The target is the ACT domain of the bifunctional uridylyltransferase/uridylyl-removing enzyme from Zymomonas mobilis subsp. mobilis.

Target sequence: VIEVNAQDRPALLHDLGCALFNARLTISSAHIATYGERAVDVFYVSDLFSHKITNQNRLKAIEKRLLAAADAARISEK

Starting antibody Fv, numbered sequentially along each chain: VH: QVQLQQWGAGLLKPSETLSLTCAVYGGSSSNYFWSWIRQPPGKGLEWIGEINSIRNINYNPSLKSRVTMSVDTSKNQFSLKVSSVTAADTAVYFCARADVKLGGYAVWGKGTTVTVSS VL: QSVLTQPPSASGTPGQRVSISCSGSSSDFDDYYVWWYQQLPGTAPKLLIFGNNKRPSGVPDRFSGSKSGTSASLAISGLRSEDEADYYCAAWDYTDFSWVFGTGTKVTVL

Predicted structure:
């Protein structure tokens, strides 16, 4: 389970989905919610072999990539 | 039925730029990762990088400063450039495609021999 | 990024079982999947095993993969002369989003 709390914007969900694909993850389900200007999205993901991601270093790497994708302006800086 | 055909210059002088192209036949497109892998004479495989169908690129960290990959979707081609070559870049260069179901490189080109003169 | 270490060579006679180890340098290698590739002389590599222990269609069942702890293994049972090749393990480094190939093992059939 991966939760993303970010500034809601056009294409946010698309950019998060692309980042998960690039991380070689499959989305089994998602809960999409908006609270004011914030999006709080919860992704239930598995690896290519249908196993859950439990390694904390891997989860941290995925989170880092998702936060970068959510902030598209910061991606273009780098 | 998917086939990869690759080409490019095979003989270079030091400091030149290596340029290789790989064309995809008989297939498409979505949910694949396209890659270059090289093998120096008598040595092992070295992954260079990959590009996916949404145009994200990952490079081997040790080569990242000299390597550029690109895709031309209208021609179903992907390309590799390696700048500032030296004798250490002498190798057979393969293009390959990773299948999402298998997660690894299931389809390979036949290889292009690249020699950097001393 | 991780280093994947393999013995440089292994050998056997026809019909024997040969095993090749693949050791990761990362402390969390247990959480990685391993792929195996076979490279016959003068040819491109061929995917032999994916996801630690699964075989693509067309790969004989005398090739098997396993992974336990910080080590992975490829086993070739009923060794045949056509199995003489170089074998490479590989893993996808999920922090760098990069592939690491093992150092390679030359299998000789005596």
């Amino acid at each position: 389970v991966i939760e993303v709390n970010a500034q809601d914007r056009p294409a946010l969900l698309h950019d998060l989905g692309c980042a998960l694909f690039n991380a070689r993850l499959t989305i089994s389900s998602a809960h999409i919610a908006t609270y004011g200007e914030r999006a709080v999205d919860v992704f239930y993901v598995s690896d290519l072999f249908s196993h859950k991601i439990t390694n904390q270093n891997r989860l941290k790497a995925i989170e880092k990539r998702l936060l970068a994708a959510a902030d598209a302006a910061r991606i273009s800086e780098k | 039925q998917v086939q990869l055909q690759q080409w490019g210059a095979g003989l270079l002088k030091p400091s030149e730029t290596l340029s290789l192209t790989c064309a995809v036949y008989g297939g498409s497109s979505s949910n694949y990762f396209w890659s270059w892998i090289r093998q120096p004479p008598g040595k092992g495989l070295e992954w260079i990088g990959e590009i996916n169908s949404i145009r994200n690129i990952n490079y081997n960290p040790s080569l990242k400063s000299r390597v550029t990959m690109s895709v031309d979707t209208s021609k179903n081609q992907f390309s590799l450039k390696v700048s500032s070559v030296t004798a250490a870049d002498t190798a057979v260069y393969f293009c390959a495609r990773a299948d999402v179901k298998l997660g690894g490189y299931a389809v390979w080109g036949k290889g292009t021999t690249v020699t950097v003169s001393s | 990024q991780s280093v994947l270490t393999q013995p440089p060579s292994a050998s056997g006679t026809p019909g024997q079982r040969v095993s090749i180890s693949c050791s990761g340098s990362s402390s969390d290698f247990d959480d990685y999947y391993v792929w195996w590739y076979q490279q016959l002389p003068g040819t491109a590599p061929k995917l032999l095993i994916f996801g630690n222990n699964k075989r693509p269609s067309g790969v004989p069942d005398r090739f098997s993969g396993s992974k336990s702890g910080t080590s992975a293994s490829l086993a070739i049972s009923g060794l045949r002369s056509e199995d003489e090749a170089d074998y490479y393990c590989a893993a996808w480094d999920y922090t760098d989003f990069s592939w690491v190939f093992g150092t390679g093992t030359k299998v000789t059939v005596l």

Every structure and every effect on binding described here comes from computation rather than experiment.

The first variant puts alanine in place of light-chain Gly51, which only grazes the target's Phe49. The modelled interaction is essentially unchanged, and the substitution is not kept. Alanine rests against Phe49 while light-chain Lys54 loses contact with it, so gains and losses may cancel.

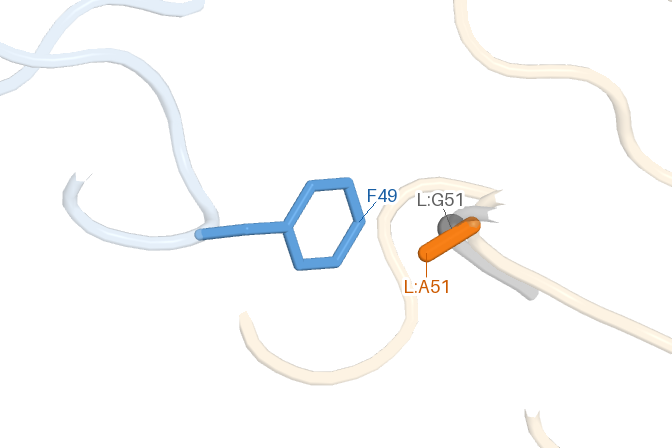
Alanine in place of light-chain Gly51 near target Phe49, with the old residue gray, the new one orange and the target blue. Each close-up shows one of several predicted models, with close polar atoms joined by dashes; a bond that most other predictions lack is treated as absent in the text.

Next come leucine in place of heavy-chain Asn52, isoleucine in place of heavy-chain Val100 and aspartate in place of light-chain Phe97. On the target, Asn52 touches Phe21 and hydrogen-bonds to Asn22, Val100 brushes Leu48, and Phe97 lies against Asn22, Ala23 and Arg65. The modelled interaction gets weaker. Asp97 forms a salt bridge with Arg65, but Asn22 loses its hydrogen bonds from heavy-chain positions 52 and 58. That loss may matter, though no single substitution can be blamed.

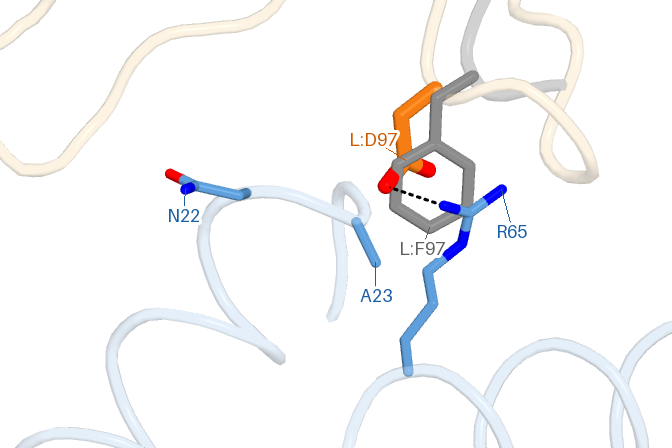
Aspartate in place of light-chain Phe97, with target Asn22, Ala23 and Arg65.

Lysine goes in place of light-chain Trp92, whose ring covers the target's Ala23 and Arg24. This weakens the modelled interaction. Lysine still reaches Arg24 but leaves Ala23, and the neighboring positive charges probably repel.

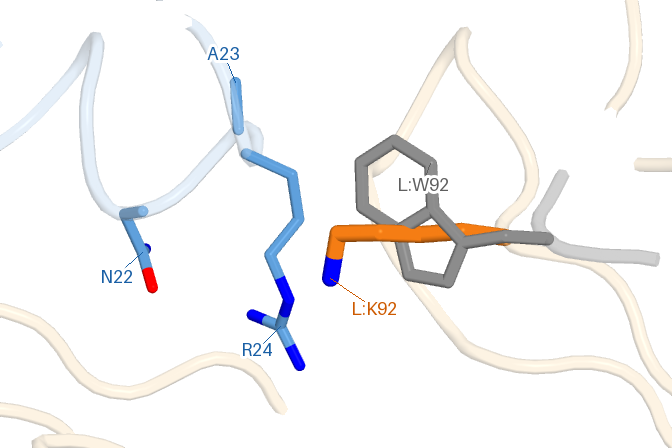
Lysine in place of light-chain Trp92, with target Asn22, Ala23 and Arg24.

Another variant has leucine in place of light-chain Asp31, a hydrogen-bond partner of the target's Asn55. The modelled interaction holds about level, so aspartate stays. Leucine touches Asn55 without bonding to it, and new hydrogen bonds elsewhere, to target Asn22 and Arg24, may compensate.

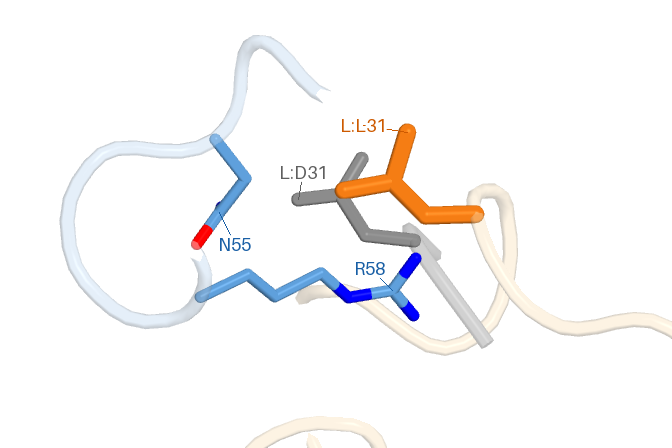
Leucine in place of light-chain Asp31, with target Asn55 and Arg58.

The light chain now takes threonine in place of Asp31, tryptophan in place of Tyr33 and aspartate in place of Phe97. Asp31 and Phe97 have the contacts described above, while Tyr33 hydrogen-bonds to the target's Asp47 and His51 and leans on its Phe49. The modelled interaction becomes much weaker. No reliable binding arrangement emerges, so contacts cannot explain the drop. The starting design remains the best design so far.

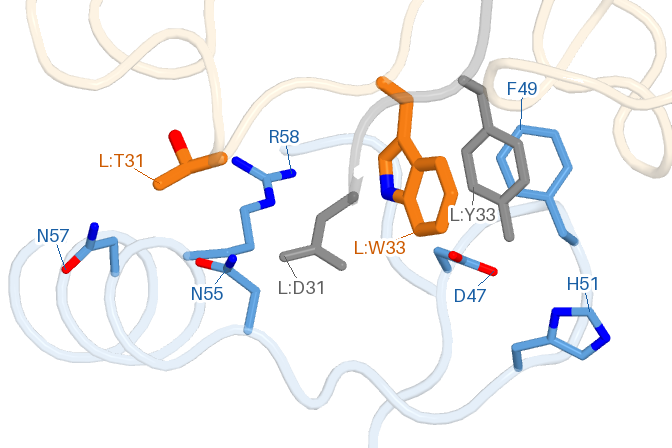
Tryptophan and threonine in place of light-chain Tyr33 and Asp31, with target Asp47, Phe49, His51 and Asn55.

Consider tryptophan in place of heavy-chain Phe33, glycine in place of heavy-chain Val100 and phenylalanine in place of light-chain Tyr94. On the target, Phe33 meets Phe21 and Arg24, Val100 skims Leu48, and Tyr94 hydrogen-bonds to Asn55 and touches Arg58. The modelled interaction gets stronger, and this becomes the best design so far, with all three substitutions carried forward. Trp33 keeps the same partners, Gly100 remains marginal, and Phe94 lies against Asn55 and Arg58 without the hydrogen bond. Better ring packing or a more flexible loop could contribute, but the credit cannot be divided.

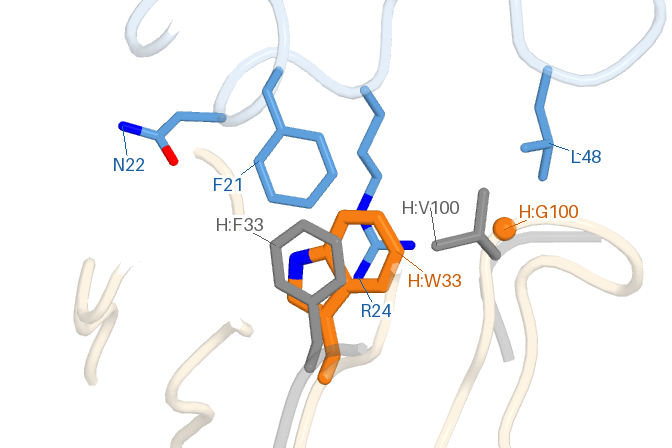
Tryptophan and glycine in place of heavy-chain Phe33 and Val100, with target Phe21, Arg24 and Leu48.

On this background, aspartate in place of light-chain Phe97 is tried alone, replacing the ring beside the target's Asn22, Ala23 and Arg65. The result is a weaker modelled interaction. Aspartate makes only a salt bridge with Arg65, and light-chain Trp92 also loses Ala23. A charge pair apparently cannot repay the loss of broad packing here.

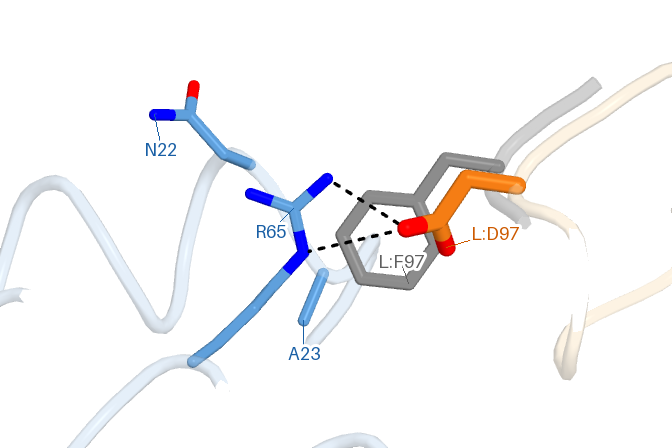
Aspartate in place of light-chain Phe97, beside target Asn22, Ala23 and Arg65.

Aspartate in place of light-chain Phe97 is then combined with aspartate in place of light-chain Thr95 and glycine in place of heavy-chain Ile54. Thr95 scarcely reaches the target's Asn57 and Ala61, whereas Ile54 sits against its Cys18 and Phe21. The modelled interaction weakens. Asp95 stays peripheral, Asp97 pairs with target Arg65, and Gly54 makes no lasting contact. Lost nonpolar packing along the target's helix is a plausible cause.

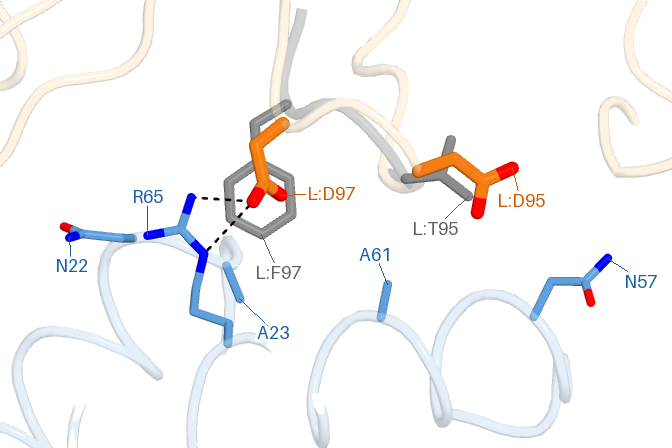
Aspartates in place of light-chain Phe97 and Thr95, with target Asn22, Ala23, Asn57, Ala61 and Arg65.

Arginine in place of light-chain Tyr33 changes the residue that engages the target's Asp47, Phe49 and His51. The modelled interaction comes out weaker. Yet arginine retains these partners, with a salt bridge to Asp47 and a hydrogen bond to His51. The contacts offer no clear explanation, although a rigid tyrosine ring may fit better than a flexible chain.

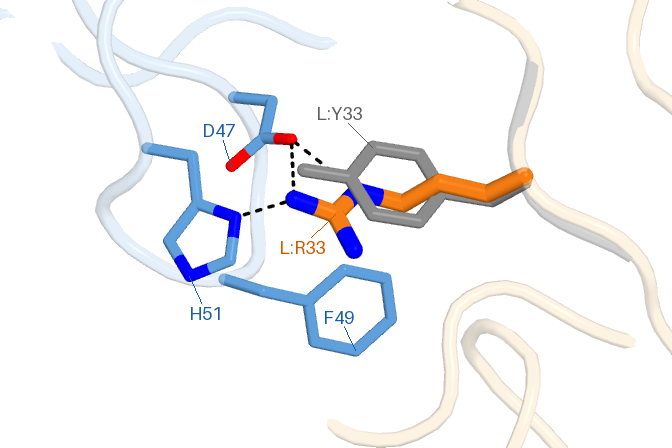
Arginine in place of light-chain Tyr33, with target Asp47, Phe49 and His51.

The next variant carries isoleucine in place of heavy-chain Trp33, which rests on the target's Phe21 and Arg24. The modelled interaction gets far weaker. Isoleucine keeps only Phe21, and contacts shift across the interface: light-chain Asp28 loses hydrogen bonds to target Asn55 and Asn57, and light-chain Asp31 loses its bond to Asn55. The cost may come from this wider rearrangement, despite some new contacts.

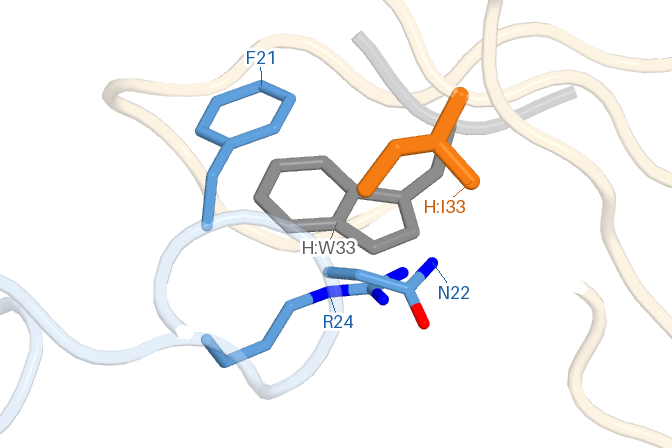
Isoleucine in place of heavy-chain Trp33, with target Phe21, Asn22 and Arg24 and the old binder overlaid on the new pose.

Valine in place of heavy-chain Asn31 comes with aspartate in place of light-chain Tyr33 and valine in place of light-chain Phe94. On the target, Asn31 grazes Phe21, Tyr33 holds Asp47, Phe49 and His51, and Phe94 touches Asn55 and Arg58. The modelled interaction weakens sharply, and the complex cannot be placed with confidence. Repulsion from Asp47 and the loss of aromatic rings are therefore only possible causes.

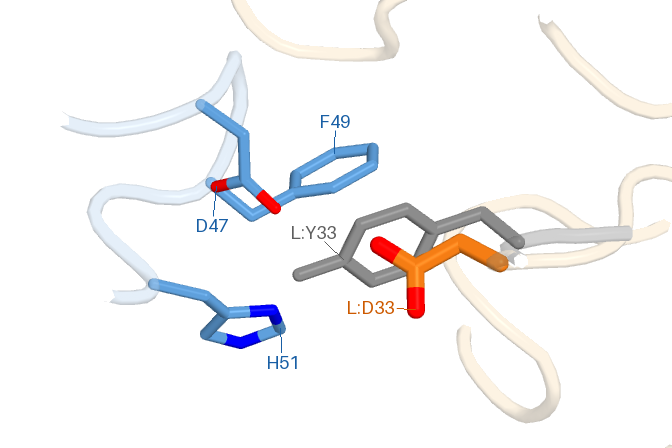
Aspartate in place of light-chain Tyr33, with target Asp47, Phe49 and His51.

Now aspartate goes in place of heavy-chain Trp33, the ring against the target's Phe21 and Arg24. The modelled interaction strengthens, making this the best design so far and the basis for what follows. Aspartate has no stable target contact, and heavy-chain Glu50 loses its salt bridge to Arg24, so the contacts do not explain the gain. Longer-range attraction to Arg24, which isoleucine cannot offer, is one possibility.

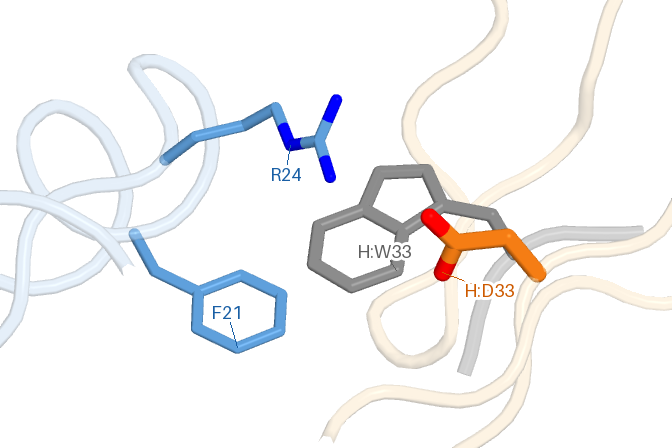
Aspartate in place of heavy-chain Trp33, with target Phe21 and Arg24.

A light-chain variant combines arginine in place of Gly51, tyrosine in place of Trp92 and tryptophan in place of Phe97. On the target, Gly51 brushes Phe49, Trp92 covers Ala23 and Arg24, and Phe97 meets Asn22, Ala23 and Arg65. A much weaker modelled interaction results. Arg51 reaches Phe49 as light-chain Phe50 loses it, Tyr92 keeps only Arg24, and Trp97 trades Asn22 for target Ala61 and Ile62. The reshaped surface may fit poorly, but the individual effects are unresolved.

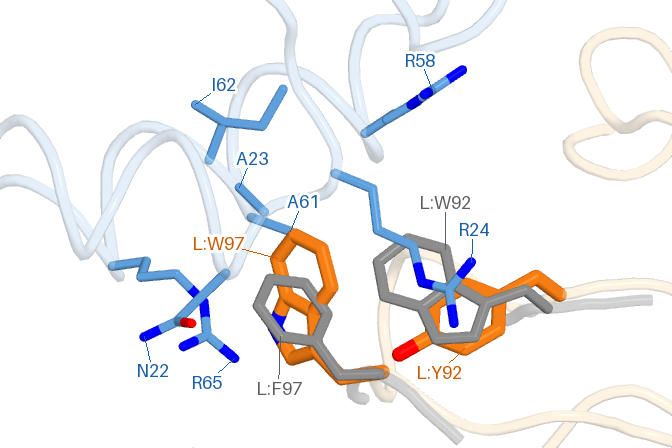
Tryptophan and tyrosine in place of light-chain Phe97 and Trp92, with target Asn22, Ala23, Arg24, Ala61, Ile62 and Arg65.

Aspartate in place of heavy-chain Gly103 accompanies tryptophan in place of light-chain Phe50 and glutamate in place of light-chain Asp96. On the target side, Arg24 hydrogen-bonds to the Gly103 backbone, Phe49 touches Phe50, and Arg65 is just within reach of Asp96. The modelled interaction hardly changes, and none is kept. The backbone bond disappears, Trp50 still meets Phe49, and Glu96 stays peripheral. The effects may be small or may offset each other.

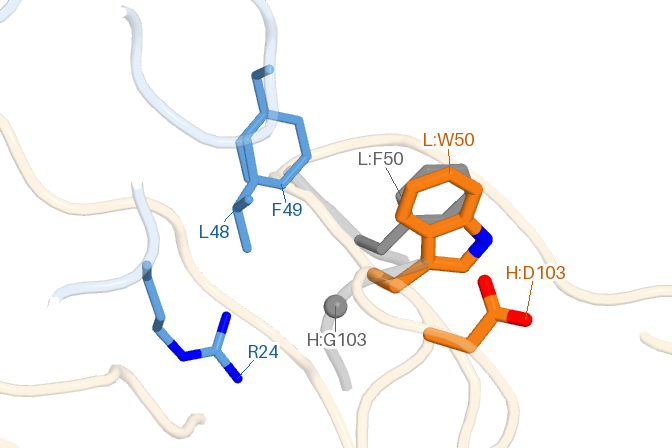
Aspartate in place of heavy-chain Gly103 and tryptophan in place of light-chain Phe50, with target Arg24, Leu48 and Phe49.

Histidine in place of light-chain Tyr33 presents a different ring to the target's Asp47, Phe49 and His51. The modelled interaction is far weaker. Histidine bonds to Asp47 and touches Phe49 and His51, but the hydrogen bond to His51 is gone, as is the one from light-chain Asp28 to target Asn55. Tyrosine's particular reach and shape seem to suit this patch.

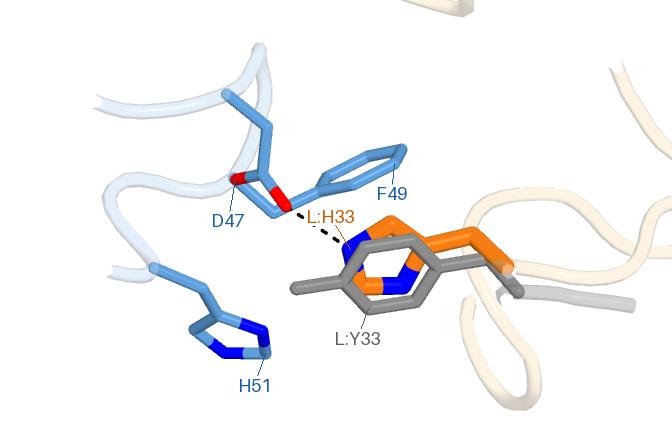
Histidine in place of light-chain Tyr33, with target Asp47, Phe49 and His51.

The best design overall has aspartate in place of heavy-chain Phe33, glycine in place of heavy-chain Val100 and phenylalanine in place of light-chain Tyr94. Its modelled interaction is much stronger than the starting design's, and its interface is predicted with moderate confidence.

Final sequence: VH: QVQLQQWGAGLLKPSETLSLTCAVYGGSSSNYDWSWIRQPPGKGLEWIGEINSIRNINYNPSLKSRVTMSVDTSKNQFSLKVSSVTAADTAVYFCARADGKLGGYAVWGKGTTVTVSS VL: QSVLTQPPSASGTPGQRVSISCSGSSSDFDDYYVWWYQQLPGTAPKLLIFGNNKRPSGVPDRFSGSKSGTSASLAISGLRSEDEADYYCAAWDFTDFSWVFGTGTKVTVL

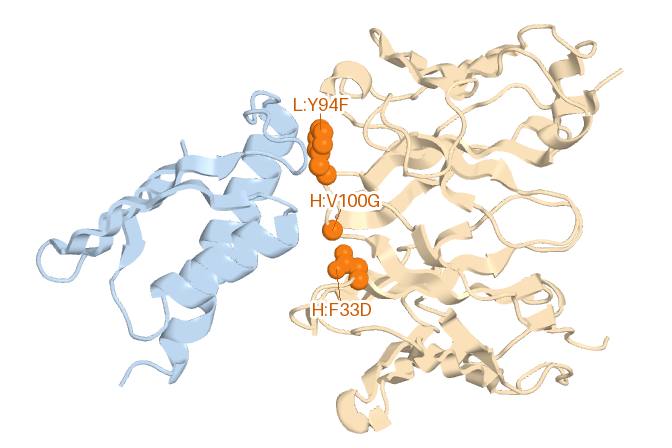
The whole final complex, with the target pale blue, the binder pale orange and the side chains that differ from the start as orange spheres.

Against this target, the predictions favor an interface carried largely by light-chain aromatics: tyrosine at 33 for the target's Asp47, Phe49 and His51, tryptophan at 92 for its Ala23 and Arg24, and phenylalanine at 97 for its Asn22, Ala23 and Arg65. Light-chain Trp35 and Phe50 also flank target Phe49, while light-chain Asp28, Asp31 and Phe94 gather around target Asn55.

In the heavy chain, the favored design keeps nonpolar Ile54 against target Cys18 and Phe21, and polar Asn52 bonded to target Asn22. Heavy-chain position 33 does better with aspartate than with tryptophan or isoleucine, for uncertain reasons. Heavy-chain Gly100 and light-chain Phe94 are supported only as part of a group.

The predictions argue against lysine at light-chain 92 beside target Arg24, against arginine or histidine at light-chain 33, and against giving up the ring at light-chain 97 for a salt bridge.